Side-chain preferences of a nanobody against a Nostocales thioesterase superfamily protein

The surface covered by the nanobody consisted mainly of β-strands, with a few adjoining loops, on a thioesterase superfamily protein from Nostocales. It presented aliphatic and aromatic side chains interspersed with polar and charged ones. All structures and outcomes described here were predicted by computation, and none was measured.

Target sequence: MNFELVSLQLQVRPNDLDSFGHVNNATVLEYLETGRWHWLKQHNLQGKQKILPVVARIEVNYRKEIILENVMIHTKLESDKKASNYQANFWQSIEIIKEGNPLVAVEARIKLVFIDSTKRTLRTLQEFLEGANDNTLTT

Starting nanobody sequence: QLQLVESGGGLVQAGGSLRLSCTASGSVYREGWFRQGPGKEREFVAVIYVSNGVTYYVDSVKGRFTISRDNAKNTLYLQMNSLKSEDTAVYYCAARTYGPDRREYWGKGTRVTVSS

Predicted starting complex, target first:
């Protein structure tokens, strides 16, 4: 199964700005999360499931300040064969338009793990991807 | 290495039309056109985001230029209508890749000359 990179346009709100008129670092993480929810929706993985994605690690590079403007959030599931069967690594970025030029303002790598909501045990990425539409009572 | 190959430049009369093409050798998430006129710095013209089709244009070309993409052919287009002499420039295709080797790539450019 091959998953596409998904992009989301988002308008910064005045309430997202700090006293210097910039989006603060914590709000950037919320934008990235919104991008991942959009990615799930576009791939029909945004359902009520027994297996829940949980963030295990966030790595972020803040390259440019974001102000009251539109941003473009990019989300891609990485295809690393060396990755554990129990994790997903997402590449994400946020782009802005400054003086007509598209620029990368934020780059991030997000590691997700998957937890059975009832048993609270670790599940594989493949089990998560397959479970959204199956409704199976597999044990 | 991503390769970008532009085509479609040439000589055209003012008021005329021209269509530029750019074929990419690999996957990209953002593609655009930049131009450099005689004695000027390179300037942004238009960009398209591959995933959702959102576009941005510099104000001077809005309503005259249309950026588009054929995803099956991995080919970027710029339809230039109502051309003006100030549109005379070398037009460069640019693209950004994703993943561990994410970077900006540029084509060699194609010349557009608009005669008055």
């Amino acid at each position: 199964m091959n998953f596409e990179l998904v992009s989301l346009q988002l308008q910064v709100r005045p309430n997202d700005l700090d006293s210097f008129g910039h989006v603060n670092n914590a709000t950037v993480l919320e934008y990235l999360e919104t991008g991942r929810w959009h990615w799930l929706k576009q791939h029909n993985l945004q359902g009520k499931q027994k297996i829940l994605p949980v963030v295990a690690r966030i790595e972020v590079n803040y390259r440019k300040e974001i102000i009251l403007e539109n941003v473009m959030i990019h989300t891609k599931l990485e295809s690393d064969k060396k990755a554990s069967n129990y994790q997903a690594n997402f590449w994400q970025s946020i782009e802005i338009i400054k003086e007509g030029n598209p620029l990368v303002a934020v780059e991030a790598r997000i590691k997700l793990v998957f937890i059975d909501s009832t048993k609270r045990t670790l599940r594989t990425l493949q089990e998560f991807l397959e479970g959204a539409n199956d409704n199976t009572l597999t044990t | 290495q991503l390769q970008l190959v532009e085509s479609g430049g040439g000589l055209v009369q003012a008021g005329g039309s021209l269509r530029l093409s750019c074929t990419a050798s690999g996957s990209v998430y953002r593609e655009g056109w930049f131009r450099q006129g005689p004695g000027k710095e390179r300037e942004f013209v238009a960009v398209i985001y591959v995933s959702n089709g959102v576009t941005y244009y510099v104000d001077s070309v809005k309503g005259r230029f249309t950026i588009s993409r054929d995803n099956a052919k991995n080919t970027l287009y710029l339809q230039m209508n109502s051309l003006k002499s100030e549109d005379t420039a070398v037009y460069y295709c640019a693209a950004r890749t994703y993943g561990p080797d994410r970077r900006e790539y540029w084509g060699k450019g194609t010349r557009v000359t608009v005669s008055s």

Residues were numbered sequentially along each chain, not by an antibody scheme. Each candidate was built from and compared with the parent, the best design up to that point.

The first candidate carried V54→S, at a binder valine that rested against target M72. It was strongly disfavored by the calculation, and no reliable complex emerged. Serine probably offered too little nonpolar surface to cover the methionine.

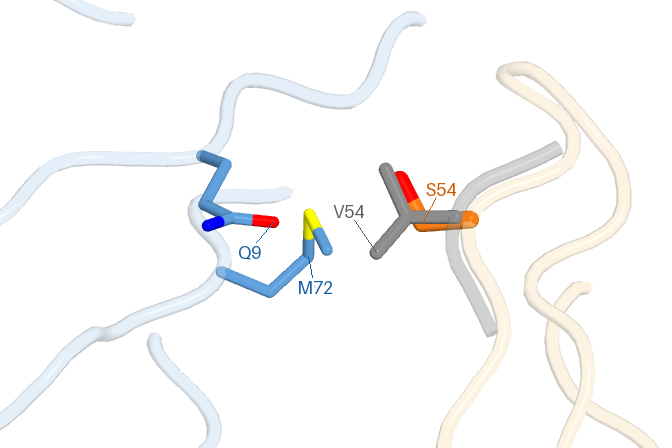
Binder V54→S beside target Q9 and M72, with the old side chain in gray, the new one in orange and target residues in blue. These views use one predicted model apiece and draw its polar contacts as dashes; some don't hold up in repeat predictions, and the text doesn't count them.

In Y49→R + R102→K, the original tyrosine lay against target M72 and H74 and hydrogen-bonded to E95, while the arginine formed a salt bridge with target E107. The calculation strongly disfavored the pair and could not place the binder with confidence. Loss of the aromatic ring was a plausible cause, although the two mutations were not separated.

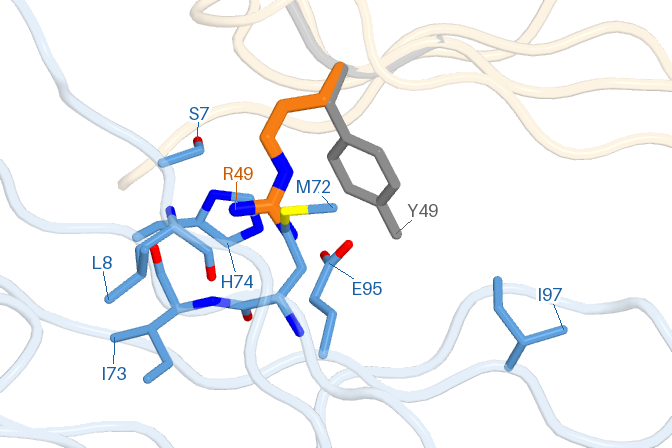
Y49→R, laid onto the parent's pose, near target M72, H74 and E95.

Y98→F removed the hydroxyl from a binder ring that touched target L5, K76 and W91. This candidate was favored and became the parent. Phenylalanine kept those neighbors and added target H74, Q92 and S93. Binder P100 also came against target W91, while binder Y29 lost W91 and R96 drew away from target V104. Without a hydroxyl needing water or a polar partner, the ring could apparently settle closer to the strands.

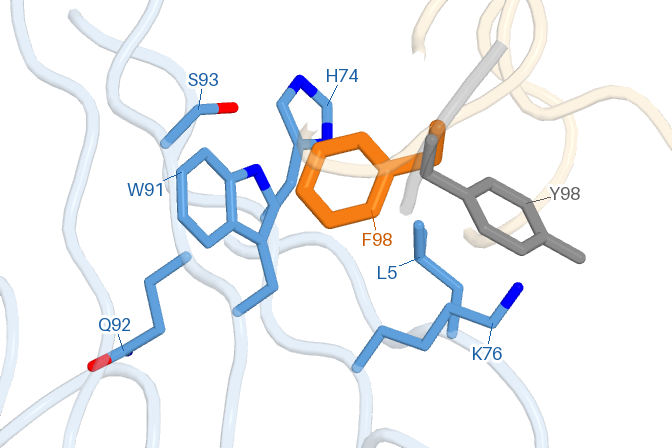
Y98→F among target L5, H74, K76, W91, Q92 and S93.

S51→H replaced a binder serine that touched target V6 and S7 and hydrogen-bonded to the S7 backbone. The calculation was indifferent, and serine was retained. Histidine leaned on target L5 instead, perhaps making up for the interactions it gave away.

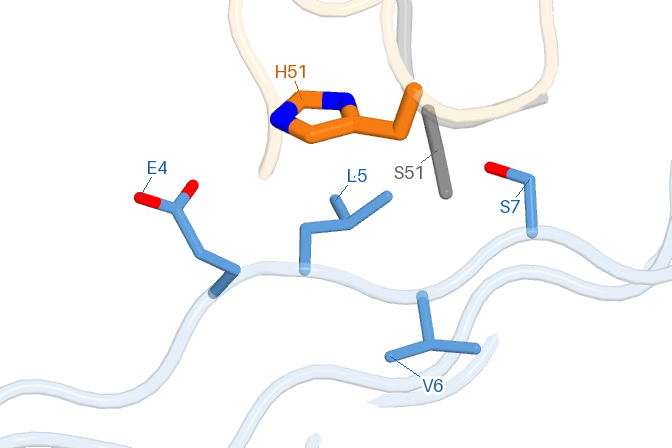
S51→H alongside target E4, L5, V6 and S7.

Binder R96, which only grazed target V104, was changed by R96→L. The result was disfavored. Leucine merely brushed target E95, and binder S51 exchanged its packing against target V6 and S7 for another hydrogen bond to S7. These small shifts did not clearly explain the outcome.

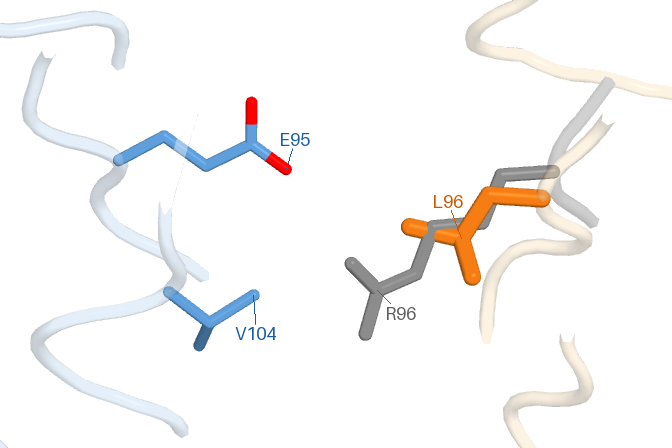
R96→L near target E95 and V104.

Y49→I substituted a branched aliphatic chain for the binder tyrosine, which in this parent covered target M72, H74 and P102 and hydrogen-bonded to E95. It was heavily disfavored by the calculation. Isoleucine reached only H74, and binder S51 shifted toward target L5, losing its bond to the S7 backbone. Hydrophobicity alone seemed unable to replace the reach and hydroxyl of tyrosine.

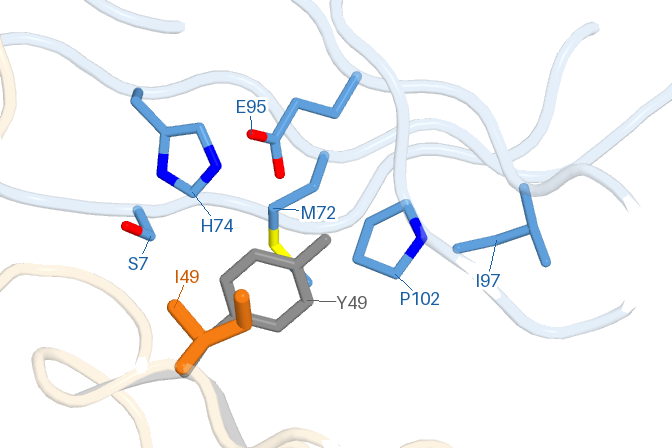
Y49→I with target M72, H74, E95 and P102.

Y29→R altered another binder tyrosine, which sat against target L5 and H74 and also hydrogen-bonded to E95. The calculation strongly disfavored it, returning no dependable binding geometry. Although arginine might have paired with the glutamate, its charge was probably poorly accommodated beside the target leucine.

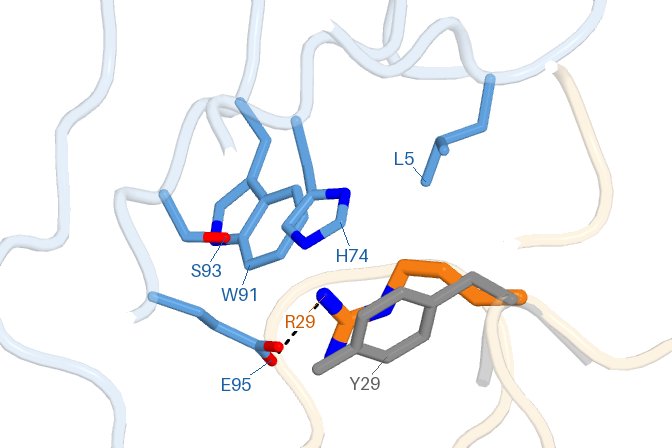
Y29→R near target L5, H74 and E95.

Y29→L replaced the same tyrosine, with its contacts to target L5, H74 and E95, by a smaller nonpolar residue. This mutation was favored and was carried forward with F98. Leucine still met L5 and H74 but made no hydrogen bond to E95. A compact hydrophobic fit thus appeared more valuable here than bonding to a glutamate that had other binder partners.

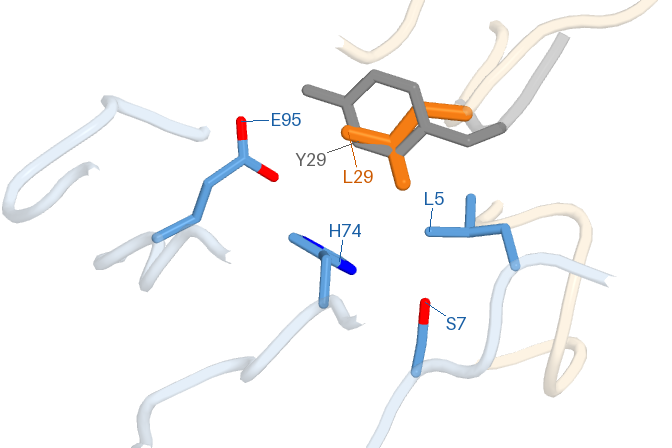
Y29→L near target L5, S7, H74 and E95.

V28→I + L29→Y enlarged a binder valine with no persistent target contact and restored tyrosine where leucine touched target L5 and H74. The combination was strongly disfavored. I28 stayed clear of the target, Y29 kept L5 and H74 and regained its bond to target E95, and binder Y49 moved against that glutamate. The outcome agreed with a preference for leucine, though I28 may have contributed.

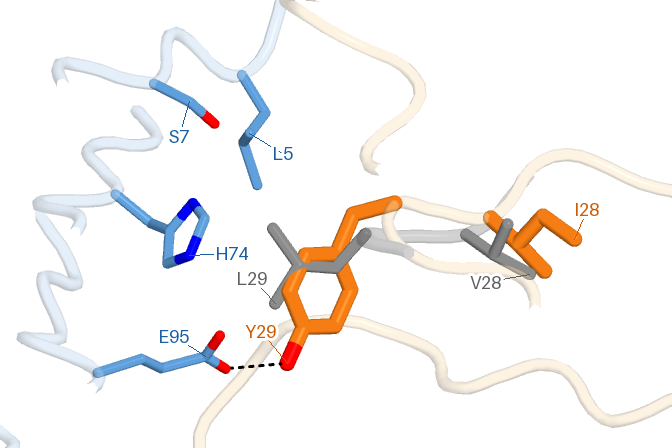
V28→I + L29→Y with target L5, H74 and E95.

R30→Y + V54→Y changed the binder arginine that lay against target E95 and P102, forming a salt bridge with the former, and the valine on target M72. The calculation disfavored this candidate by a wide margin. Y30 retained only P102, Y54 touched target Q9 as well as M72, and binder S51 lost its hydrogen bonds to the target backbone. The missing salt bridge, the added bulk at position 54, or both could have been responsible.

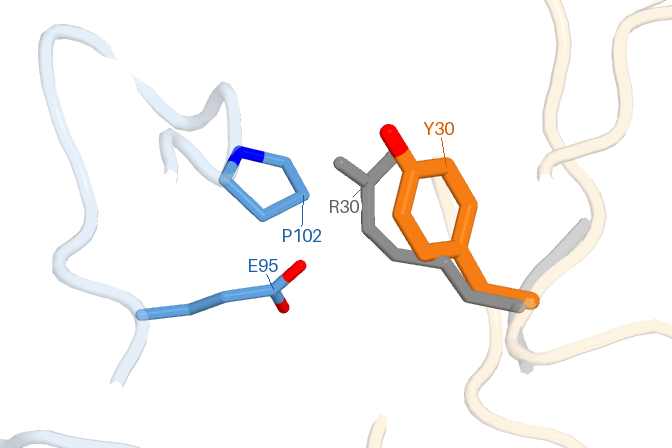
R30→Y beside target E95 and P102.

F98→Y returned the hydroxyl to the binder ring surrounded by target L5, H74, K76, W91, Q92 and S93. It was strongly disfavored. Tyrosine kept only L5, K76 and W91, and binder P100 left W91. This reversal reinforced the inference that the hydroxyl prevented the ring from seating fully.

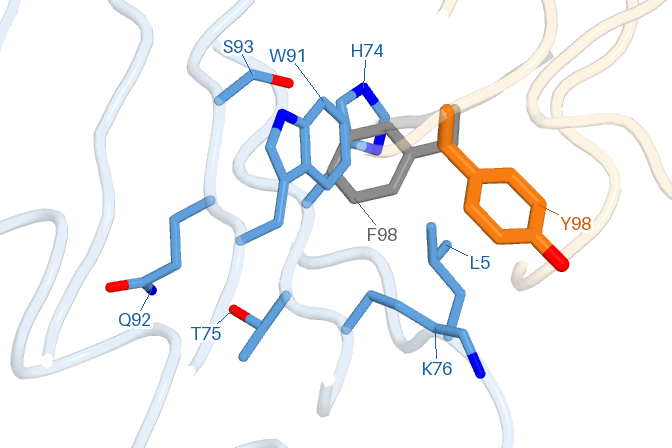
F98→Y among target L5, H74, K76, W91, Q92 and S93.

With Y49→N, a short amide took the place of the binder ring that spanned target M72, H74 and P102 and bonded to E95. The calculation sharply disfavored it and found no credible pose. Asparagine can donate a hydrogen bond, but it was presumably too short and polar to fill this space.

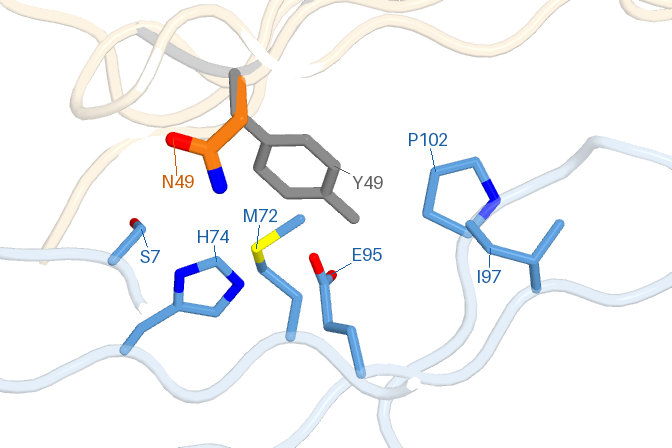
Y49→N, superimposed on the parent's pose, near target M72, H74, E95 and P102.

V54→I + R102→A lengthened the binder valine on target M72 and truncated an arginine that paired with target E107 but also lay near the positively charged target R63. The calculation favored this candidate, and both mutations entered the parent. Isoleucine touched target Q9 in addition to M72, while alanine made no lasting contact. Fuller packing or relief of repulsion may have outweighed the lost salt bridge, but neither mutation was tested alone.

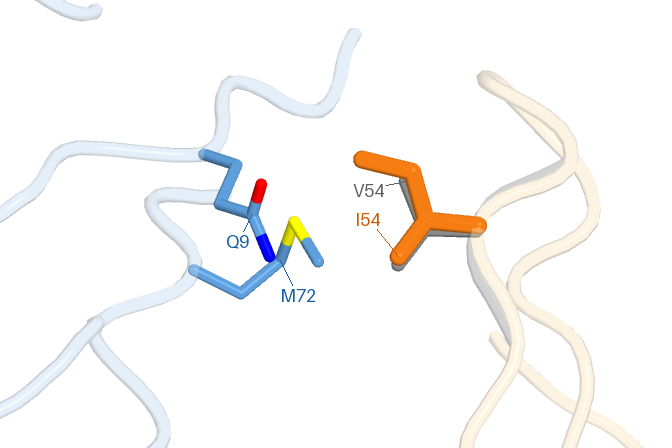
V54→I beside target Q9 and M72.

P100→Q replaced the binder proline resting on target W91. It was neither favored nor disfavored, so proline stayed. Glutamine preserved the tryptophan contact and hydrogen-bonded to target R109, a gain possibly offset by its greater flexibility.

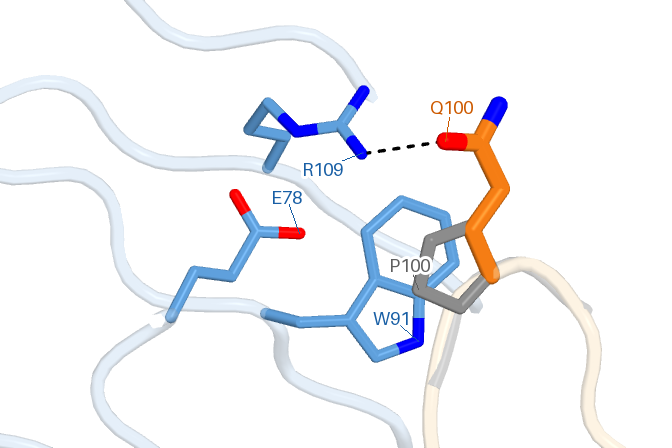
P100→Q with target E78, W91 and R109.

L29→D + F98→L altered two binder residues that shared target L5 and H74, with the phenylalanine also reaching K76, W91 and Q92. The pair was disfavored by the calculation. Aspartate touched only L5, while L98 met L5, H74 and W91 and made a backbone hydrogen bond to K76. A charge beside the target leucine and a smaller side chain at position 98 were both plausible costs, and could not be distinguished.

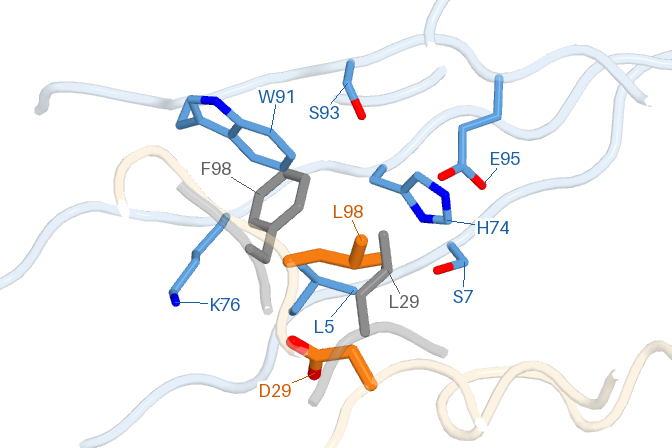
L29→D + F98→L with target L5, H74, K76 and W91.

Y49→N was then made in the parent bearing I54 and A102, where the tyrosine touched target M72 and H74 and bonded to E95. The calculation disfavored it. Asparagine hydrogen-bonded to target S7, while binder S51 lost its packing on V6 and S7 of the target. The new bond apparently did not compensate for the ring's contacts.

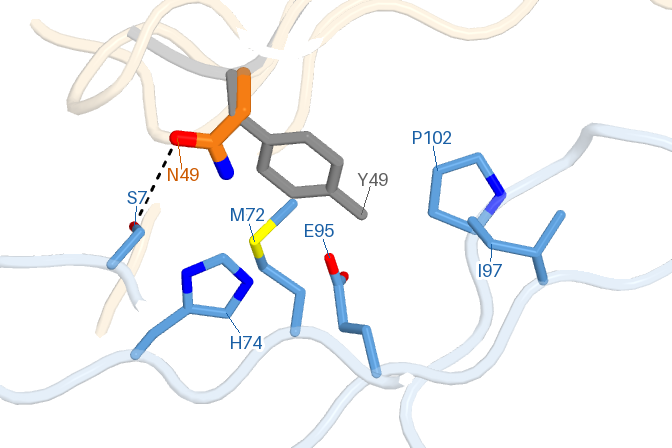
Y49→N near target S7, M72, H74 and E95.

Y49→R + R96→G replaced that tyrosine, with its contacts to target M72, H74 and E95, together with a binder arginine lying near the like charge of target R63. This candidate was strongly disfavored, and its docking was unresolved. Any relief of repulsion was probably overwhelmed by loss of the tyrosine, although glycine might also have loosened the binder loop.

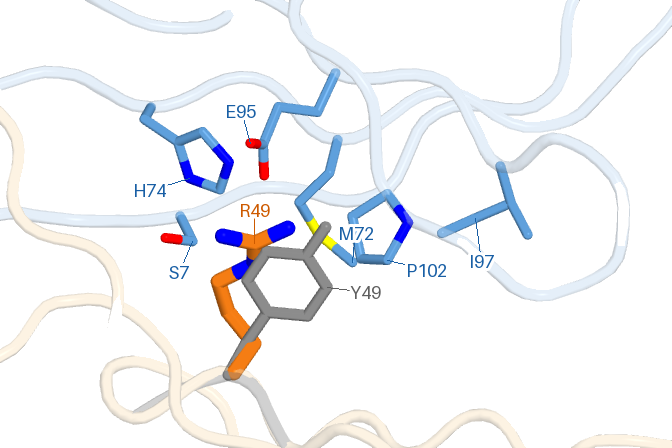
Y49→R, overlaid on the parent's pose, with target M72, H74 and E95.

Y49→A cut the binder side chain serving target M72, H74 and E95 back to a methyl group. The calculation strongly disfavored it. Alanine made no sustained contact, binder S51 lost its packing on target V6 and S7, and binder N52 lost its bond to the S7 backbone. The tyrosine therefore seemed to support the adjacent loop as well as making its own contacts.

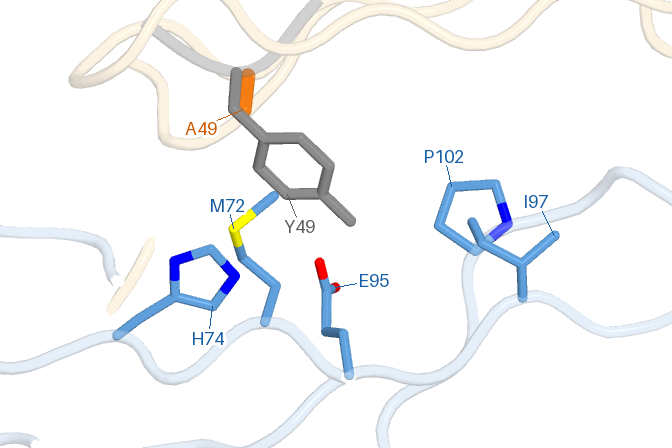
Y49→A near target M72, H74 and E95.

The best design of the series carried Y29→L + V54→I + Y98→F + R102→A. It was strongly favored over the starting nanobody, and its interface was predicted with confidence.

Final nanobody sequence: QLQLVESGGGLVQAGGSLRLSCTASGSVLREGWFRQGPGKEREFVAVIYVSNGITYYVDSVKGRFTISRDNAKNTLYLQMNSLKSEDTAVYYCAARTFGPDAREYWGKGTRVTVSS

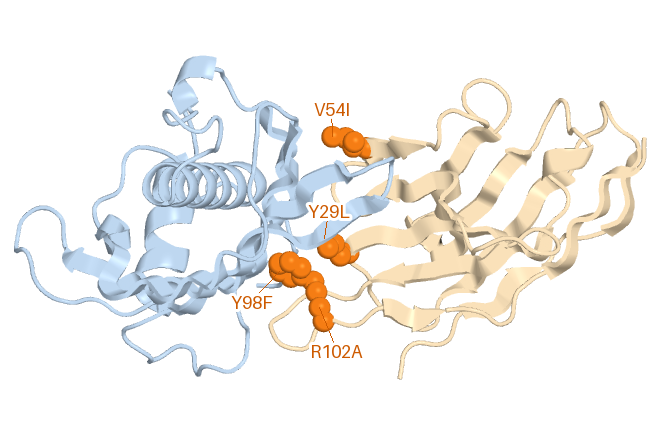
The whole final complex, with the target in pale blue, the binder in pale orange and the side chains that differ from the start as orange spheres.

Overall, the predictions favored close hydrophobic coverage of target L5, M72, H74 and W91. On the binder, this meant phenylalanine at 98, leucine at 29, a branched aliphatic residue at 54 and tyrosine at 49, whose ring covered target M72 and H74 while its hydroxyl reached E95. The preferred model also kept a salt bridge from binder R30 to target E95 and hydrogen bonds from binder S51 and N52 to the target backbone, although their individual value was not established. Binder positions 51 and 100 each tolerated a substitution, and the salt bridge from 102 was dispensable in the presence of I54. The predictions argued against every replacement tried for Y49, and against tyrosine at 98, arginine or tyrosine at 29, serine at 54 and leucine at 96.